Interviewer: How does a nanobody grip a surface where glutamates, lysines and arginines surround a few nonpolar patches? That is the problem posed by this SCP2 domain-containing protein from the TACK group.

The target sequence is: MNLSTTSSCLFLSEQWVRRMGTAIEKAKATDPEVKSLASEFSISVAYVISNIPKRLQQIYNSDRVAIYVELEEGVLKRFTAAKDIPKEKDPNFTVESGYGTAKSIFLGEMNLASAFVRRAFKVKPFTRIYANPSFSAKSLTTFNVLLKVMHKVETEFPE

The starting nanobody is: QVQLVESGGGLVQPGGSLRLSCAASGFTSRIRIMGWYRQAPGKQRELVARFGRDGSTDYADSVKGRFTISGDNAKNTVYLQMNSLKPEDTAVYYCNAYELRSDYGYDLRQYWGQGTQVTVSS

Modelled complex:
């Protein structure tokens, strides 16, 4: 397959997460839904994605990649991609899935609530989901908003 | 190391005005967000206002319409114009800044100033 000379960037790459962070930063100026997240909510999530395509395996020297997202009082502080979860971080949730599920979620083909119910991904610690329902609901709302912003950025999916 | 220097605090009567400023130095990358938090005795520190490098602003509900944040990206300086001051605005006001640290990934480091006292009293 011939690679296009488009401005798209490779899904789950370091360039991709940088573009996502920049897009979210810029959306605060232009999108009332994103702006409404400022100041009221803090959360950290690590998303460990396994069975990544060969192109990504070559980048990370691994069959998996960890995406780390940190929001503090509505500010996106960190959105990174690496072989492992950042060593000194203790995320509120760790999410695990295969590459296919991650792609489907990003493309809007599978929403976060449905993915959880269908066991398409695992969330740890599982007990925390039910221990604070308000926090869990705000988490879901927050990441659904972020996914809408991220979807607007042109992305190349390795196969 | 980023250093944040606040100025402009002081004592003012209710209904009065003050203008705070904060200048950042010592950063190795671009400052993306600067702003102000405040902390009254016995209370938690709270957001007052933030100014993004793209010109975006964010205000706490308690200060909307009374406070205006602005910035000079060339000087890495943020200003807080505080009008119609009330006794409940009495607090230490801390400058805050987020520095983007990496060309790959998106990673903001947070820094704090030493604070400047604002007292609103008759």
């Amino acid at each position: 397959m011939n690679l296009s000379t488009t401005s798209s960037c490779l899904f789950l790459s370091e360039q991709w997460v940088r573009r996502m962070g920049t897009a979210i930063e810029k959306a605060k100026a232009t999108d009332p839904e994103v702006k409404s997240l400022a100041s009221e909510f803090s959360i950290s999530v690590a998303y460990v994605i396994s069975n990544i395509p060969k192109r990504l395996q070559q980048i990370y020297n691994s069959d998996r990649v960890a995406i780390y997202v940190e929001l503090e009082e509505g500010v996106l502080k960190r959105f990174t991609a690496a072989k492992d979860i950042p060593k000194e971080k203790d995320p509120n949730f760790t999410v695990e899935s295969g590459y296919g599920t991650a792609k489907s979620i990003f493309l809007g083909e599978m929403n976060l609530a449905s993915a959880f119910v269908r066991r398409a991904f695992k969330v740890k610690p599982f007990t925390r989901i039910y221990a604070n329902p308000s926090f869990s609901a705000k988490s879901l709302t927050t990441f659904n908003v972020l996914l809408k912003v991220m979807h607007k950025v042109e992305t190349e999916f390795p196969e | 190391q980023v250093q944040l220097v606040e100025s402009g605090g002081g004592l003012v009567q209710p209904g009065g005005s003050l203008r705070l400023s904060c200048a950042a130095s010592g950063f190795t990358s671009r400052i993306r967000i600067m702003g102000w938090y405040r902390q009254a005795p016995g209370k938690q520190r709270e957001l007052v206002a933030r100014f993004g490098r793209d010109g975006s602003t964010d205000y706490a509900d308690s200060v909307k319409g009374r406070f205006t944040i602005s910035g000079d990206n060339a000087k890495n300086t943020v200003y807080l114009q505080m009008n119609s001051l009330k006794p409940e605005d009495t607090a230490v006001y801390y400058c805050n800044a987020y520095e983007l640290r990496s060309d790959y990934g998106y990673d903001l480091r947070q820094y704090w100033g030493q604070g400047t006292q604002v007292t609103v009293s008759s």

Designer: It has to accommodate those charges across helices and strands. At the start, the binder's CDR3 loop reaches target Glu14 and Arg18 on a helix and pairs its backbone with target Lys77 and Phe79 on a strand. Binder Ile33, Arg50 and Tyr98 gather around target Val75. Numbering runs sequentially along each chain, without an antibody scheme. All structures and binding effects here are computed, and none has been tested experimentally.

Interviewer: Each step edits the current lead, initially the starting nanobody. What does Asp58→Ala + Gly105→Arg + Gln110→Tyr do?

Designer: Predicted affinity falls sharply, and no reliable pose emerges. In the lead, Gly105 of CDR3 makes backbone hydrogen bonds with target Glu14 and Arg18. A long arginine may crowd that spot. Asp58 has no steady contact and Gln110 only grazes the target, but their edits cannot be excluded as causes.

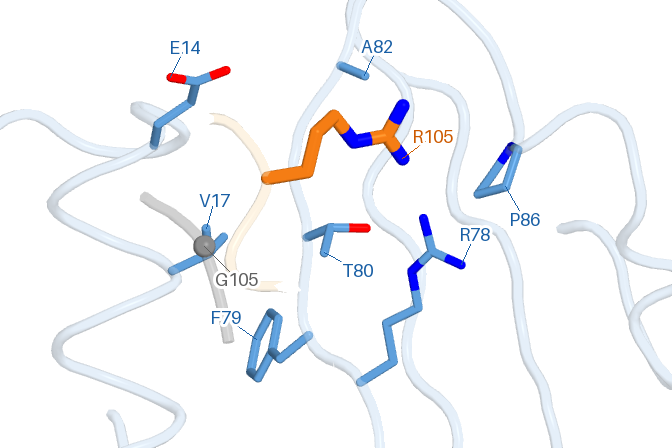
Gly105→Arg overlaid on the lead's pose near target Glu14, Val17 and Phe79, with the old side chain gray, the new one orange and target residues blue. These views use one predicted model apiece and draw its polar contacts as dashes; the description keeps to bonds found in a majority of the models.

Interviewer: What about Tyr104→Thr + Gly105→Trp?

Designer: This is computed to be highly unfavorable. The lead's Tyr104 rests against target Glu14, whereas the variant cannot be placed with confidence. Tryptophan's large, rigid rings may not fit where the loop backbone meets the helix.

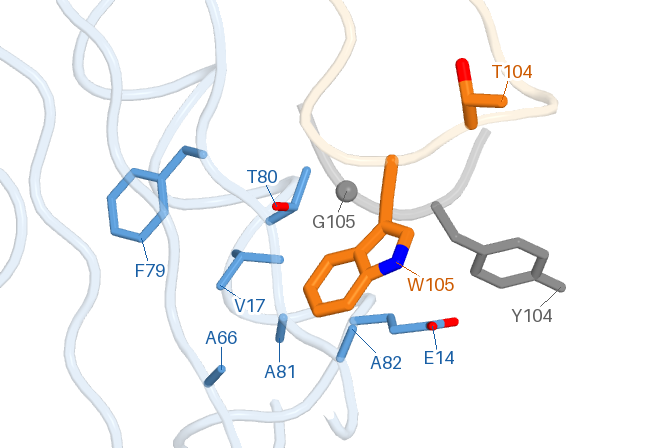
Gly105→Trp + Tyr104→Thr overlaid on the lead's pose near target Glu14, Val17 and Phe79.

Interviewer: And Asp58→Tyr + Tyr98→Ile?

Designer: The modelled interface deteriorates badly, leaving the pose uncertain. The lead's Tyr98, in CDR3, lies against target Val75. Isoleucine is nonpolar too, but may lack the reach to cover it. The new ring at binder position 58 could also contribute.

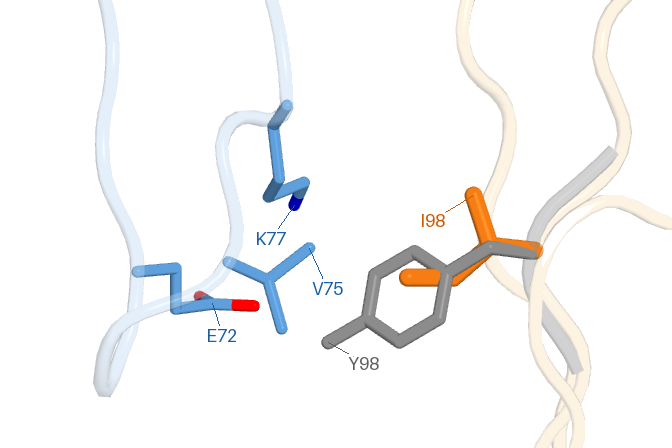
Tyr98→Ile overlaid on the lead's pose near target Glu72, Val75 and Lys77.

Interviewer: How does Ser56→Pro + Asp103→Ile fare?

Designer: It is predicted to diminish binding greatly, with no dependable pose. The lead's Ser56, in CDR2, sits against target Ala29, and Asp103 brushes target Arg18. Proline could distort CDR2, while isoleucine removes a negative charge near that arginine.

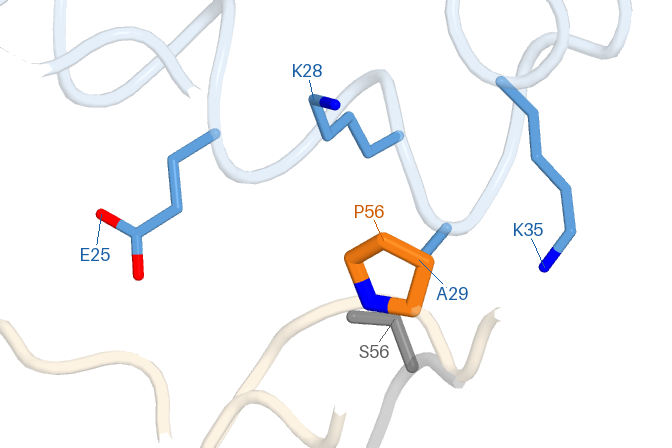
Ser56→Pro overlaid on the lead's pose near target Lys28, Ala29 and Lys35.

Interviewer: What happens with Asp58→Trp + Leu108→Met?

Designer: Predicted affinity falls, and the placement becomes doubtful. The lead's Leu108 lies against target Lys77 and pairs with its backbone. Methionine could keep that pairing in principle, so its flexibility or the bulky tryptophan might be responsible. The contacts do not settle it.

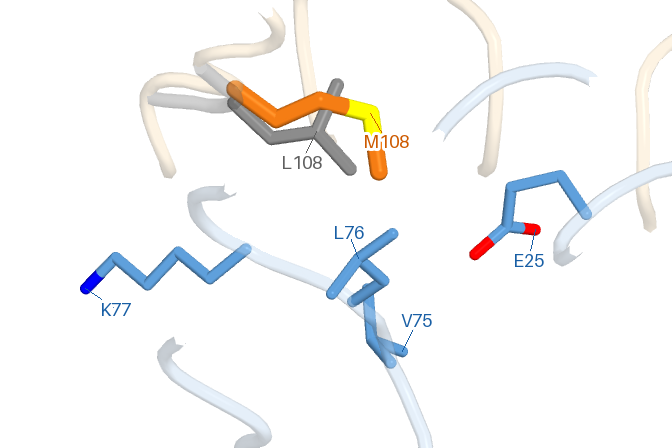
Leu108→Met near target Val75, Leu76 and Lys77.

Interviewer: And Gly52→Tyr + Arg101→Gly?

Designer: The modelled interface improves, making this the current lead. Neither binder position had a steady contact. Now Tyr52 in CDR2 lies against target Lys28 and hydrogen-bonds to it, and binder Asp58 gains a salt bridge to that lysine. Tyrosine suits lysine, offering a ring for its carbon chain and a hydroxyl for polar contact. In CDR3, Gly101 gains a backbone hydrogen bond to target Arg18 as Ser102 loses its own. Either edit could account for the gain.

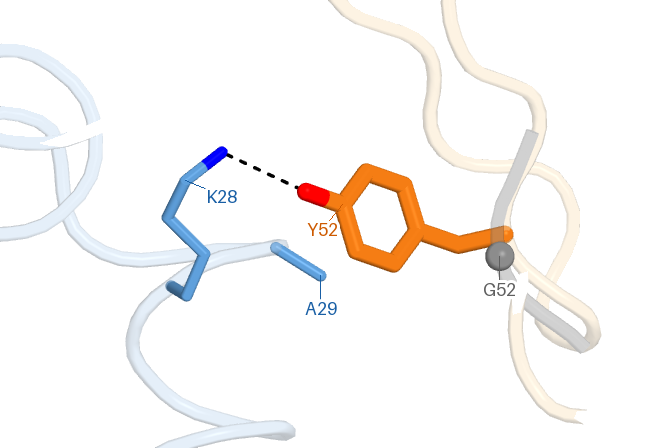
Gly52→Tyr near target Lys28 and Ala29.

Interviewer: What does Tyr98→Asn + Gly105→Pro do?

Designer: It is predicted to be very harmful, and no convincing pose is found. Asparagine offers little nonpolar surface to replace Tyr98 on target Val75. Proline restricts the backbone at binder position 105, which may disturb the hydrogen bond to target Arg18.

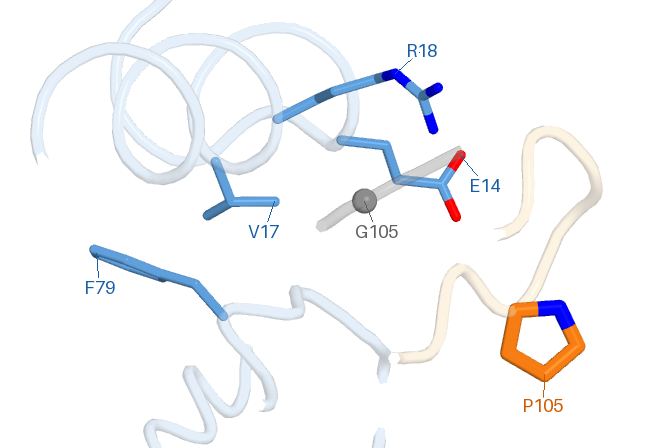
Gly105→Pro overlaid on the lead's pose near target Glu14, Val17 and Arg18.

Interviewer: How about Tyr52→Met + Gly101→Ala + Asp107→His?

Designer: Predicted affinity drops steeply, and the complex is unresolved. Methionine lacks the hydroxyl that Tyr52 offers target Lys28, and histidine lacks the negative charge behind Asp107's salt bridge to target Arg78. Those losses seem likelier causes than alanine, which could retain Gly101's backbone bond to target Arg18.

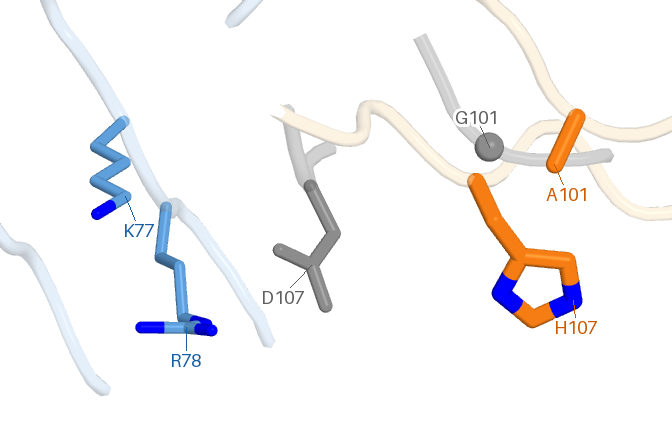
Asp107→His + Gly101→Ala overlaid on the lead's pose near target Lys77 and Arg78.

Interviewer: What comes of Arg30→Ile + Asp54→Ser?

Designer: The pair is predicted to boost binding and becomes the current lead. Binder position 30, in CDR1, has no steady contact either way. Asp54 grazed target Ala29, and Ser54 grazes both Ala29 and Glu25. Nearby, binder Ser56 gains a hydrogen bond to the backbone of target Lys28. Removing a negative charge near Glu25 may help CDR2 settle, though these light contacts explain little.

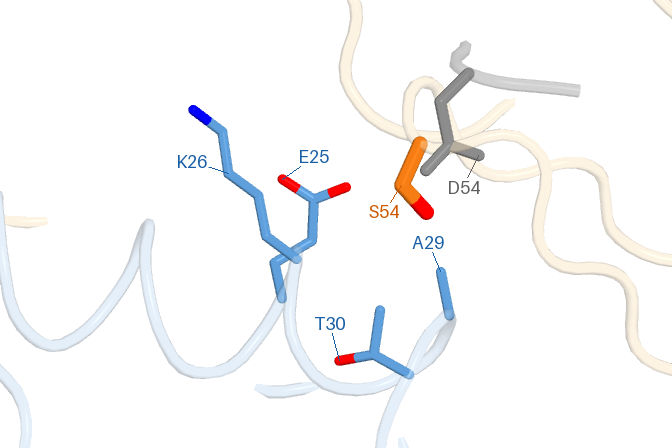
Asp54→Ser near target Glu25 and Ala29.

Interviewer: And Ser56→Asn + Gly105→Phe + Leu108→Phe?

Designer: The modelled interface deteriorates severely, with no trustworthy placement. In the lead, these binder positions meet target Lys28 and Ala29, Arg18, and Lys77, respectively. Every replacement is larger, so crowding is plausible, and the ring at 105 recalls the earlier bulky substitutions there.

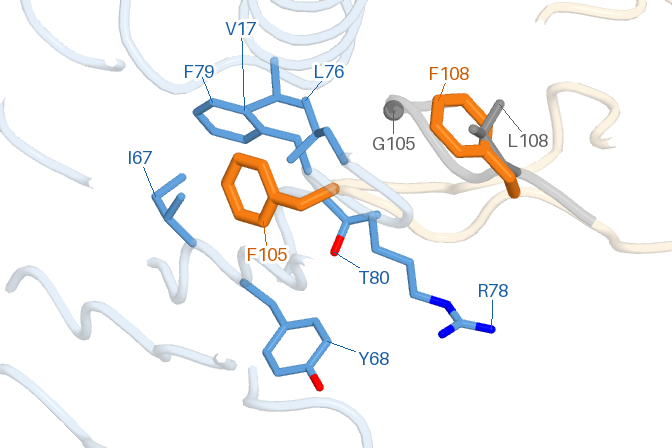
Gly105→Phe + Leu108→Phe overlaid on the lead's pose near target Val17, Leu76 and Phe79.

Interviewer: What about Arg32→Leu + Tyr104→Gly + Gly105→Thr?

Designer: This is computed to be favorable, and it becomes the current lead. Thr105 keeps the backbone hydrogen bond to target Arg18 and adds packing against target Glu14, Val17 and Thr80. A compact side chain seems to fit between helix and strand. Binder position 104 trades its ring's contact with Glu14 for a backbone bond to Arg18, perhaps helped by glycine's flexibility. In CDR1, Leu32 makes no steady contact, giving up Arg32's salt bridge to target Glu25. The edits share the credit.

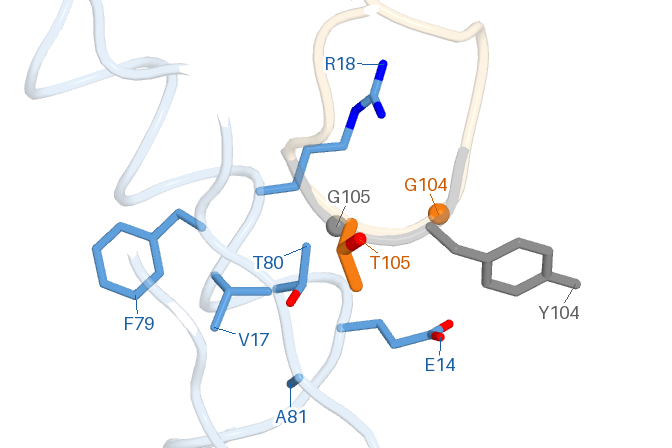
Gly105→Thr + Tyr104→Gly near target Glu14, Val17, Arg18 and Thr80.

Interviewer: How does Thr57→Trp + Tyr98→Ala turn out?

Designer: Predicted affinity falls. In the current lead, Tyr98 hydrogen-bonds to target Glu72 and covers target Val75 and Lys77, while alanine keeps none of this. The bonds from binder Gly104 to target Arg18 and from binder Gln110 to Lys77 also disappear. Trp57 preserves Thr57's backbone bond to target Lys35, so losing the tyrosine is the likelier cause.

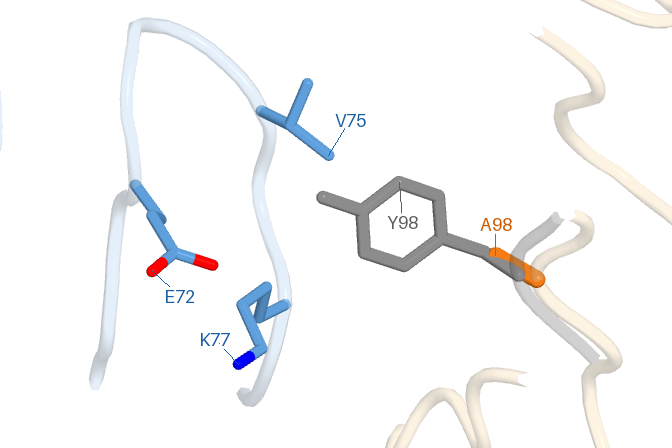
Tyr98→Ala near target Glu72, Val75 and Lys77.

Interviewer: And Ile30→His + Leu100→Gln?

Designer: It is predicted to be harmful. Binder position 30 still has no steady contact, and Gln100 rests against target Arg18 as Leu100 did. Leucine may better suit the arginine's carbon chain, but the contacts show no clear reason.

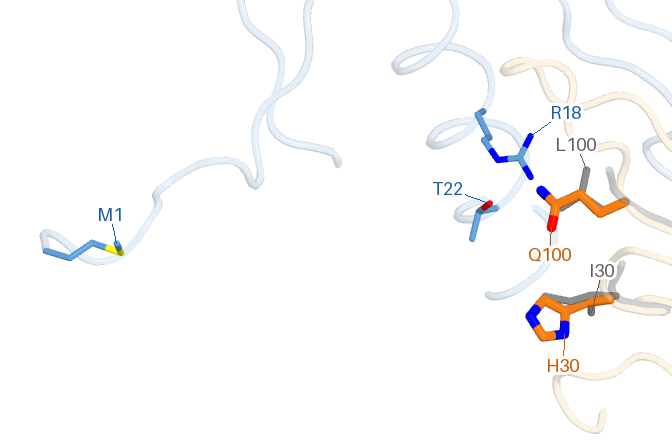
Leu100→Gln + Ile30→His with target Met1, Arg18 and Thr22.

Interviewer: What does Ser56→Glu + Tyr106→Leu do?

Designer: Predicted affinity plunges, and no pose is credible. The lead's Tyr106 spans target Gly21, Thr22, Leu76 and Phe79, and pairs with the Phe79 backbone. Glycine leaves a flat patch on the helix, which a ring probably covers better than branched leucine. Glutamate also replaces the small Ser56, which now touches target Ala29 and hydrogen-bonds to target Lys35.

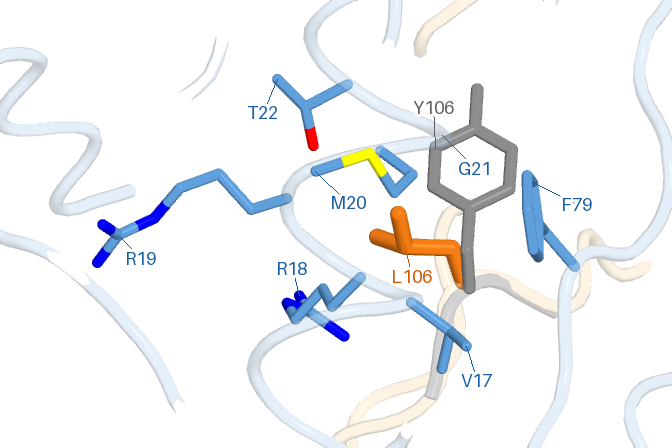
Tyr106→Leu overlaid on the lead's pose near target Gly21, Thr22 and Phe79.

Interviewer: How about Arg50→Ile + Ser102→Tyr?

Designer: The pair is computed to be strongly unfavorable, with an uncertain pose. The lead's Arg50, in CDR2, lies across target Val75 and hydrogen-bonds to the backbone of target Glu73. Isoleucine's side chain cannot supply that bond. Ser102 only skims target Arg18, though a ring there might disturb CDR3.

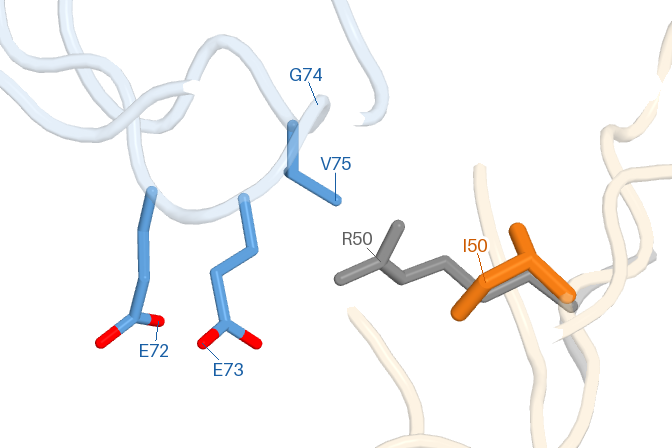
Arg50→Ile overlaid on the lead's pose near target Glu73, Gly74 and Val75.

Interviewer: And Tyr98→Ser + Tyr106→Leu?

Designer: This is predicted to diminish binding drastically, and the model cannot settle on a placement. It removes the binder's ring over target Val75 and Lys77 together with its ring between target Gly21 and Phe79. Both replacements probably leave too much surface uncovered.

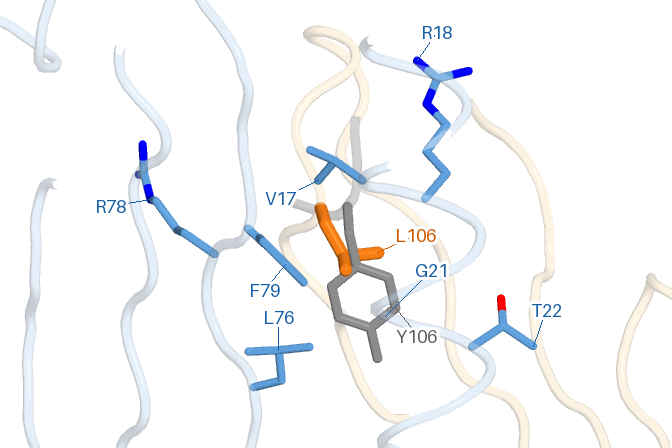
Tyr106→Leu near target Gly21, Thr22, Leu76 and Phe79.

Interviewer: What happens with Gly101→Arg + Ser102→Pro + Thr105→Gly?

Designer: It is predicted to be roughly neutral, so the current lead stays. Binder positions 101 and 105 keep their backbone bonds to target Arg18, and Pro102 skims it as serine did. Thr105's packing goes, as do the bonds from binder Tyr98 to target Glu72 and from binder Asp103 to Arg18. The contacts do not explain why this costs so little, but Gly101 and Thr105 appear not to be essential.

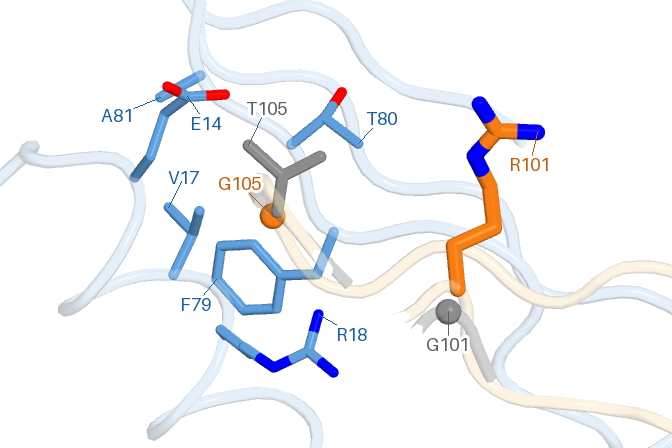
Thr105→Gly + Gly101→Arg near target Glu14, Val17, Arg18 and Thr80.

Interviewer: Which design comes out best overall?

Designer: The one carrying Arg30→Ile + Arg32→Leu + Gly52→Tyr + Asp54→Ser + Arg101→Gly + Tyr104→Gly + Gly105→Thr. Its predicted binding is far better than the start's, and its interface is modelled with confidence.

Its sequence is: QVQLVESGGGLVQPGGSLRLSCAASGFTSIILIMGWYRQAPGKQRELVARFYRSGSTDYADSVKGRFTISGDNAKNTVYLQMNSLKPEDTAVYYCNAYELGSDGTYDLRQYWGQGTQVTVSS

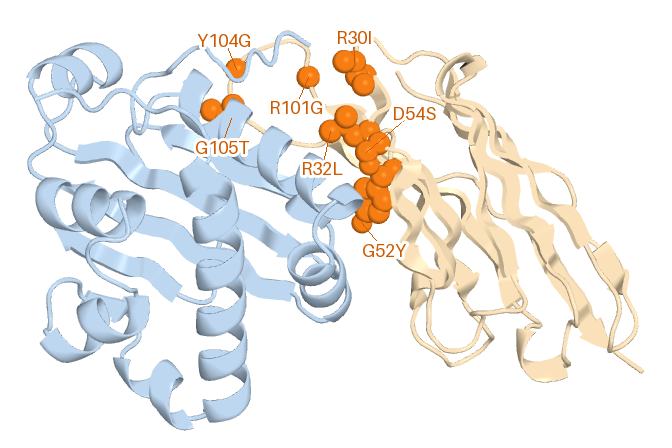
The final complex, with the target pale blue, the binder pale orange and side chains that differ from the start as orange spheres.

Interviewer: So what does this target want from a binder?

Designer: The predictions favor tyrosine at binder position 106, between the helix and target Phe79, and at 98, over target Val75 and Lys77. They favor a CDR3 backbone that hydrogen-bonds to target Arg18 and pairs with the strand, with glycine or threonine at 105. Asp107 suits target Arg78, while leucines at 100 and 108 lie along target Arg18 and Lys77.

In CDR2, the favored pattern is Arg50 reaching the backbone of target Glu73, Tyr52 against target Lys28, and a small Ser56 with Asp58 near target Lys35.

The predictions disfavor bulk or proline at binder position 105, smaller replacements for Tyr98 or Tyr106, and loss of the charged partners at 50, 58 and 107. Because the edits always come in groups, each of these preferences remains an inference.